Researcher: A phenylalanine on a target loop is the landmark of this site, on a PsbP C-terminal domain-containing protein from unclassified Acidobacteriota. The binder is a nanobody.

The target sequence is: MRRPVALAVVLLTLAVSASAKEYQSSFGFTVDIPDNWLALTKLAIEENPALAGAPGANVGTLDPKVLQDLKAKVENGDFEMFFDRATSDAAFADNINVRVGQGKIPGTPDETKAKCTAYAQALAKFAKRTLAVAPCETRTVGALPMFYVEYEGFVAGTVTMQYQVARPDGKLIFLTATCKRASLDKFRPDFEAIVKSIRFS

The starting nanobody is: QVQLVESGGGLVQPGGSLRLSCAASGFTLLGYIVNWYRQVPGQGLEWVTSIQTGGTADYADSVKGRFTVSRDNPKSTVSLQMNSLKPEDTGVYYCMAQNVFVPEFEHWGQGTQVTVSS

A model of the two together, with the target as the first chain:
Amino acid sequence: MRRPVALAVVLLTLAVSASAKEYQSSFGFTVDIPDNWLALTKLAIEENPALAGAPGANVGTLDPKVLQDLKAKVENGDFEMFFDRATSDAAFADNINVRVGQGKIPGTPDETKAKCTAYAQALAKFAKRTLAVAPCETRTVGALPMFYVEYEGFVAGTVTMQYQVARPDGKLIFLTATCKRASLDKFRPDFEAIVKSIRFS
Amino acid sequence: QVQLVESGGGLVQPGGSLRLSCAASGFTLLGYIVNWYRQVPGQGLEWVTSIQTGGTADYADSVKGRFTVSRDNPKSTVSLQMNSLKPEDTGVYYCMAQNVFVPEFEHWGQGTQVTVSS
């Protein structure tokens, strides 16, 4: 073949993509988190006790007292958190929180509609105002059925995106991402990749 | 113990002023949105005002222009200045701290009574 040049020189521009680490959640799932994210989990704190005390090096300009408060709640088992260092700044630390709760993944369109109605009503009560809740739907992510809801974040200028997925024991894992609206185009693909990496065992 | 502590309630005549305070005990209010609610006799719980971590505030229409919420981050306190008080402002005032990262995680105060009566 006299003209192989166009084939051999195509460099994949994927070299910029950060690698990810496997994290074992204390809530009974495993997930891949990009290396440039900060994990605030019981295991991460145990492996590096200074993790929550490092100012600015962890997440933008997150105040050390705020980080220590979050660390205490993680150690208490209230939730786990992951921060996106690339999109976090002085205005807001873009993040995912993870917690366990009760509920059921809808199995039919009518069940999905009913859950979305109930969710919007609960949010309005919580926020003391009506929030637009869209999308609100059941999705398949990899092989897993998940409930997805997206709404205006409680912090002004943010967006909240939540996935719910059933554990083998029937409890739900809630993965709730909140980011600045300006961050959304970069943050959303990373969040979707993280959710797609969820596995049990 | 982790709790919010309100103070500054009392009896005041119509047109008078009160200043309520809300202080965190056992935790810091940094990283929290702080809200004020009131329970008016014969009515349910009513939202009054919210203040963001950076100090941006929002108010219910019924109090706008009369009430001012502020926060002192070094002191980990939030204050509610209530001017031009009316009998319909009578109620139990609660502060509630809502975590900016996990909004479902709330701390509630015990409440302080405000009575506006001639």

Modeller: That landmark is the target's F154, which meets the binder's CDR3 loop. Every structure and binding outcome here is computed, not measured. Numbering runs sequentially along each chain, without an antibody scheme.

Researcher: After F27Y in CDR1, does the nanobody bind more or less avidly?

Modeller: Less avidly, the prediction suggests, so F27 stays. It only grazes the target's D69, and the tyrosine variant cannot be placed reliably, leaving the cost of the added hydroxyl unexplained.

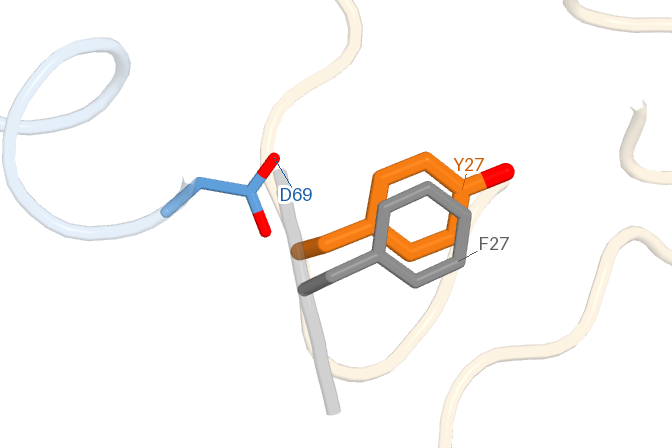
F27Y is shown near target D69, with the old side chain gray, the new one orange and target residues blue. In every panel, a dashed line is a polar contact in that particular model; a bond that most other predictions lack is treated as absent in the text.

Researcher: What is your verdict on V100N with E106R, both in CDR3?

Modeller: A predicted help, making this the best design so far. N100 rests against the target's V155 as valine does. E106 hardly reaches target F126, whereas R106 lies against it and hydrogen bonds to its backbone, a role suited to a long hydrogen bond donor. The binder's Q52 also gains a bond to the backbone of target F154. Neither mutation can be credited alone.

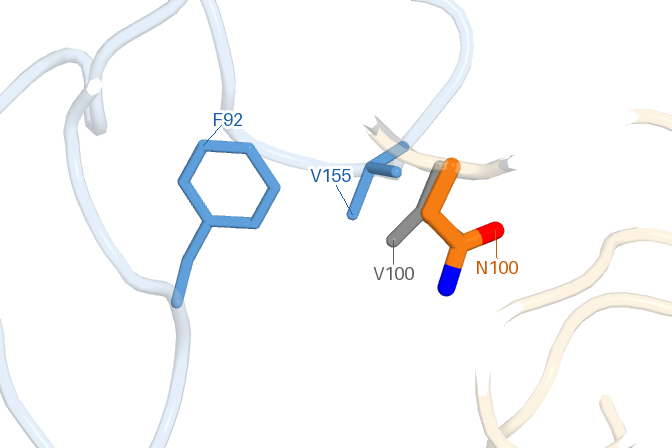
V100N is shown with target F92 and V155.

Researcher: Is adding Q98L in CDR3 predicted to strengthen or weaken binding?

Modeller: Predicted to strengthen it, and it carries forward. In the preceding design Q98 touches target F126, while leucine settles against F154. A nonpolar side chain plausibly suits this aromatic patch better than an amide. The binder's E104 also gains a hydrogen bond to target Q162, though R106 loses its backbone bond.

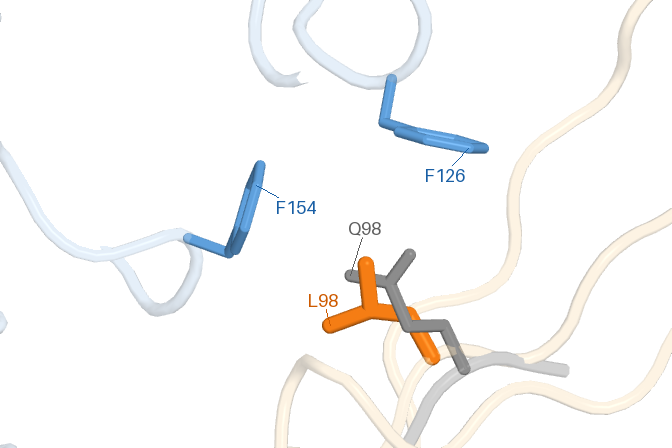
Q98L is shown with target F126 and F154.

Researcher: How does D58N in CDR2 change affinity?

Modeller: It probably lowers it, going by the model, so D58 stays. Aspartate forms a salt bridge with the target's K128, while neutral asparagine has no lasting contact. Losing the negative charge may be the cost.

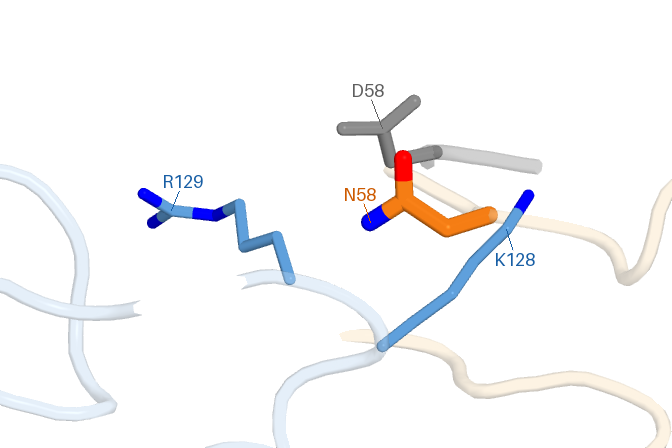
D58N is shown with target K128 and R129.

Researcher: With V102R and F105W in CDR3, is binding tighter or looser?

Modeller: Much looser in the prediction, and both are dropped. V102 sits against target F79 and N97. Arginine keeps only N97 and brings a positive charge near the target's R99, which probably repels it. W105 retains target K73 and trades D78 for F79, while the binder's Y32 loses its hydrogen bonds to target D69 and K73. Either mutation could be responsible.

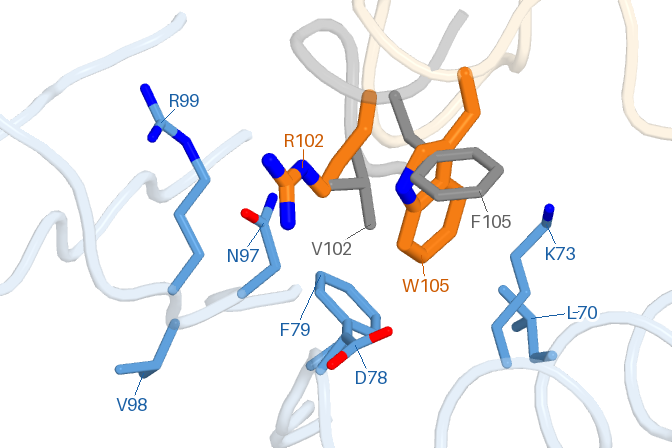
V102R and F105W are shown with target K73, D78, F79, N97 and R99.

Researcher: Are T53S in CDR2 and N99D in CDR3 a help, a hindrance or neither?

Modeller: A help, as modelled, and both join the best design so far. N99 only brushes target D69 and L70, but aspartate forms a salt bridge with K73 on that helix. The attraction may outweigh having the target's negative D69 nearby. S53 newly grazes target A91, and the binder's T28 gains contact with target V66, as L30 does with A90 and A91. The two mutations' shares cannot be separated.

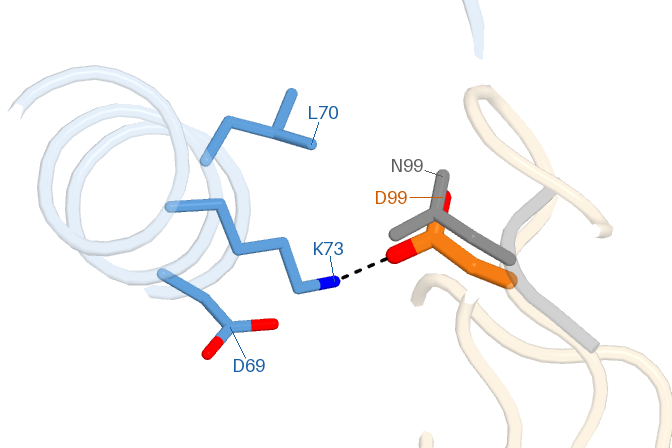
N99D is shown with target D69, L70 and K73.

Researcher: Should L98Q with F105H, in CDR3, strengthen or weaken binding?

Modeller: They are predicted to weaken it greatly, so neither is kept. L98 now lies against target F126 and F154, and F105 against K73. More polar replacements might disrupt that packing, but the variant has no dependable placement to confirm it.

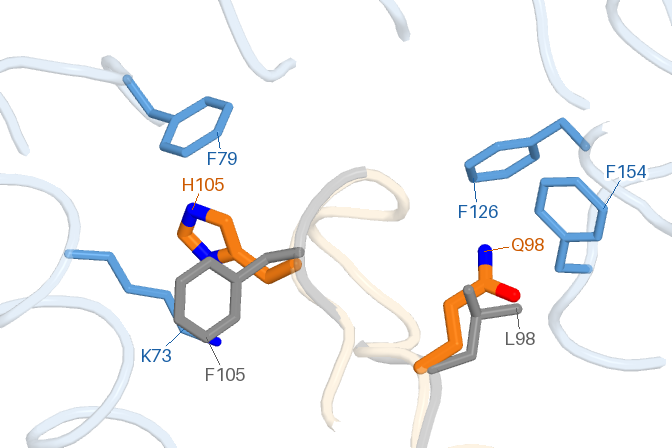
L98Q and F105H are laid onto the earlier design's pose, with target K73, F79, F126 and F154.

Researcher: What does pairing D58N with F105H do to affinity?

Modeller: Computed affinity falls sharply, and the pair is discarded. H105 keeps the contact with target K73 and adds F79. Position 58 now has no steady partner as either aspartate or asparagine, so the contacts do not explain the fall.

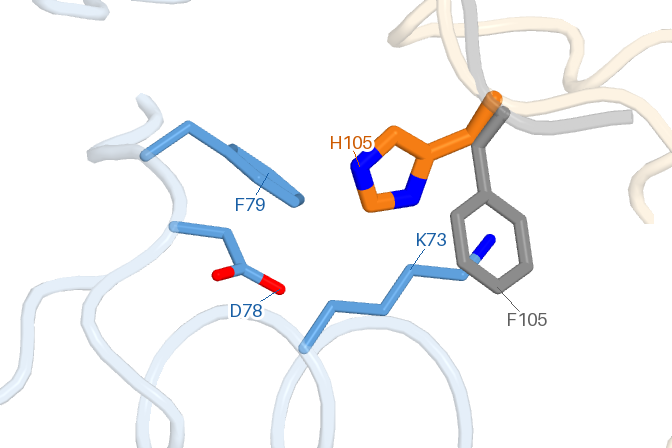
F105H is shown with target K73, D78 and F79.

Researcher: After F105L alone, does the nanobody bind more or less avidly?

Modeller: Far less avidly, by prediction, so F105 stays. Leucine still touches target K73, but the binder's T28 loses target V66 and L30 loses A90 and A91, despite gains at binder W47 and E104. A flat ring beside the lysine may seat the binder better than a branched chain.

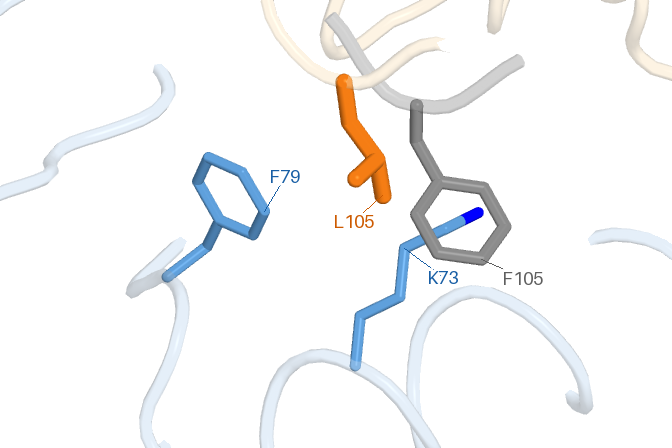
F105L is shown with target K73 and F79.

Researcher: Your verdict on P103D in CDR3?

Modeller: A large predicted hindrance, and proline stays. It nestles against target F126 and F154. Aspartate keeps F154 and hydrogen bonds to target Y151, but loses F126, and the binder shifts, with its L30 leaving target A90 and A91. A charge probably suits this aromatic patch poorly, and proline's rigidity may also matter.

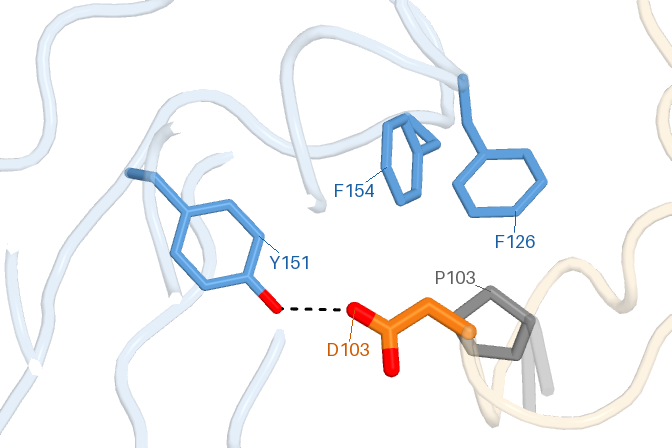
P103D is shown with target F126, Y151 and F154.

Researcher: Is T28Q in CDR1 expected to strengthen or weaken binding?

Modeller: Expected to weaken it greatly, so it is left out. Threonine fits against target K65 and V66, whereas glutamine merely skims K65. The binder's L30 again loses target A90 and A91. A compact side chain may let CDR1 sit closer to the helix.

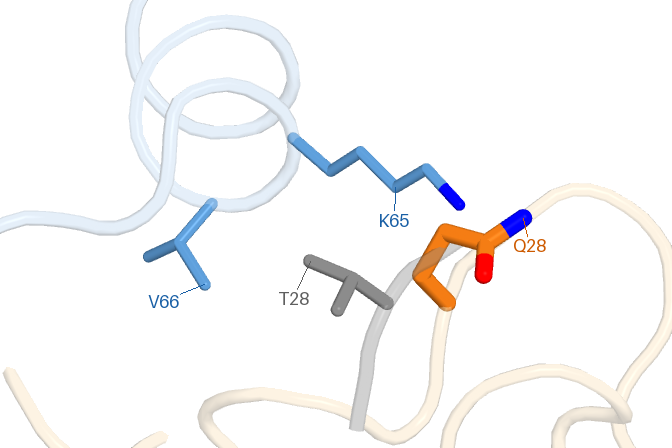
T28Q is shown with target K65 and V66.

Researcher: How do D58N and L98Q together change affinity?

Modeller: They lower modelled affinity steeply, and neither carries forward. Position 58 has no stable contact either way. Q98 only grazes target F126 and F154, where leucine packs against both, and the binder's N100 loses its hydrogen bond to the backbone of target A91. This fits the earlier advantage of leucine alone, though D58N may contribute.

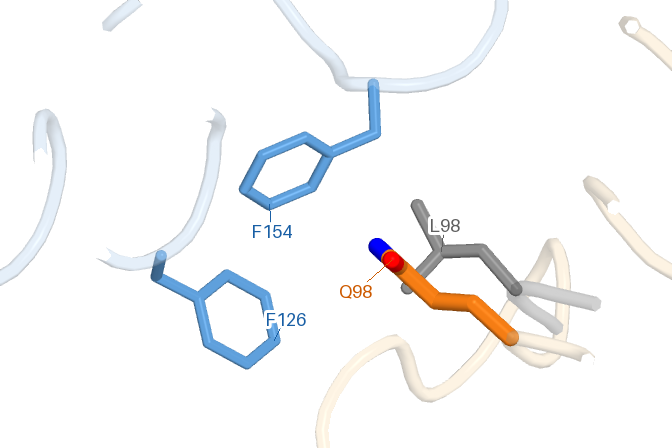
L98Q is shown with target F126 and F154.

Researcher: With L29I in CDR1 plus F105H, is binding more or less avid?

Modeller: Apparently neither; predicted binding is about the same, and the best design so far stands. Neither residue at 29 holds a target contact. H105 keeps target K73 and adds F79, so histidine's ring may be an adequate substitute.

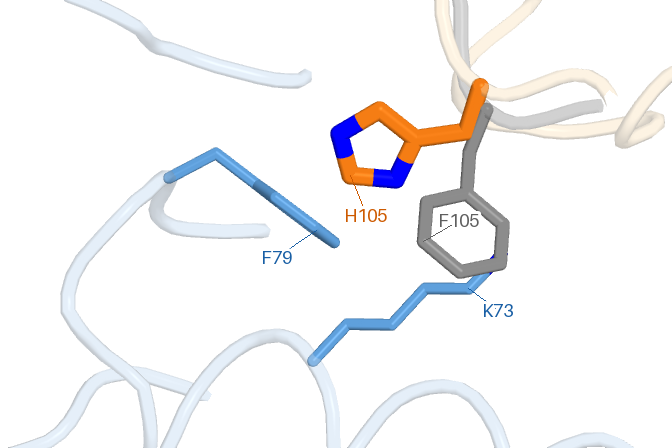
F105H is shown with target K73 and F79.

Researcher: Does G54D in CDR2 with F105H help or hinder?

Modeller: Neither, really, in the prediction, so the pair is not adopted. Position 54 has no steady target partner before or after, and H105 again meets target K73 and F79. Histidine thus looks tolerable, which casts suspicion on L98Q and D58N in its earlier pairings, though it never appears alone.

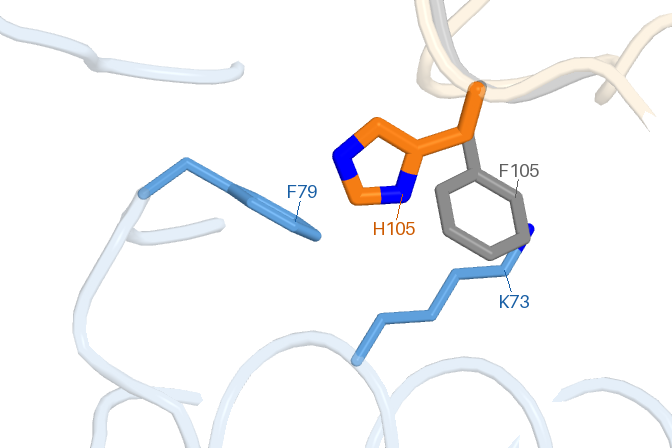
F105H is shown beside target K73 and F79.

Researcher: Are F101L and R106N in CDR3 predicted to strengthen or weaken binding?

Modeller: Predicted to weaken it greatly, and both are rejected. F101 fills a largely hydrophobic pocket including target L62, L70, M81, F83 and F92, while R106 bonds to the backbone of target F126. Smaller replacements might underfill the pocket and fall short of that backbone, but no trustworthy pose emerges, and the blame cannot be divided.

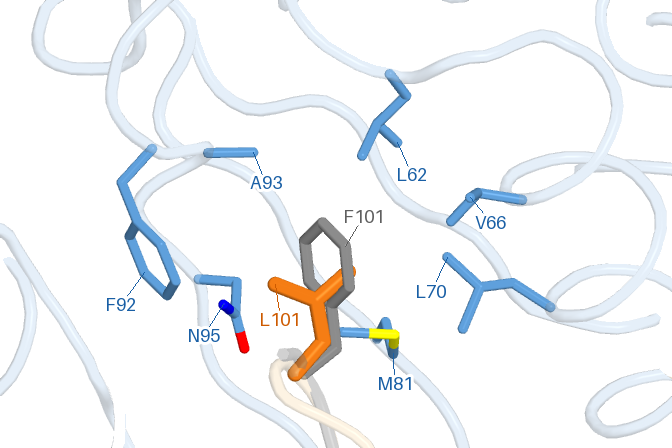
F101L is laid onto the earlier design's pose, with target residues including L62, L70, M81 and F92.

Researcher: Which design is best overall?

Modeller: The one carrying T53S, Q98L, N99D, V100N and E106R. Its predicted binding is far better than the start's, with moderate confidence in the interface.

Its sequence is: QVQLVESGGGLVQPGGSLRLSCAASGFTLLGYIVNWYRQVPGQGLEWVTSIQSGGTADYADSVKGRFTVSRDNPKSTVSLQMNSLKPEDTGVYYCMALDNFVPEFRHWGQGTQVTVSS

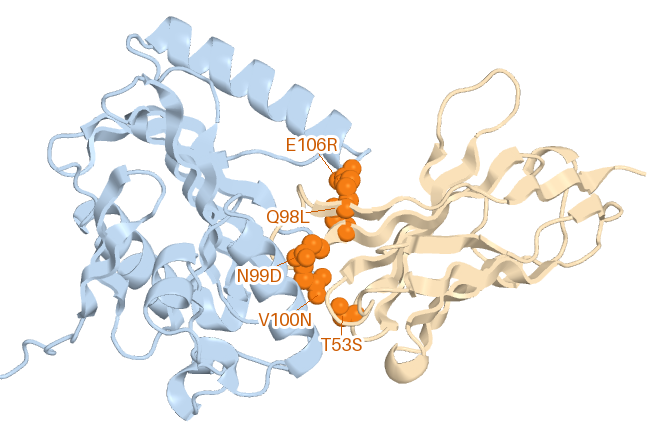
The final complex shows the target in pale blue, the binder in pale orange and side chains changed from the start as orange spheres.

Researcher: What does this target want from a binder?

Modeller: The predictions favor an interface carried by CDR3: F101 in the hydrophobic pocket, nonpolar L98 and P103 against target F126 and F154, small V102 beside target F79, and a ring at 105 against target K73. Around that core, binder D99 and E104 pair with target K73 and R99, while binder Q52, N100 and R106 bond to the target's backbone. In CDR1, compact T28 and hydrogen bonding Y32 hold the helix.

They disfavor glutamine at binder positions 28 or 98, aspartate at 103, leucine at 105 and, for less clear reasons, tyrosine at 27 or asparagine at 58. Placing a positive charge near target R99 or shrinking binder F101 and R106 also looks costly, though that evidence comes only from paired mutations.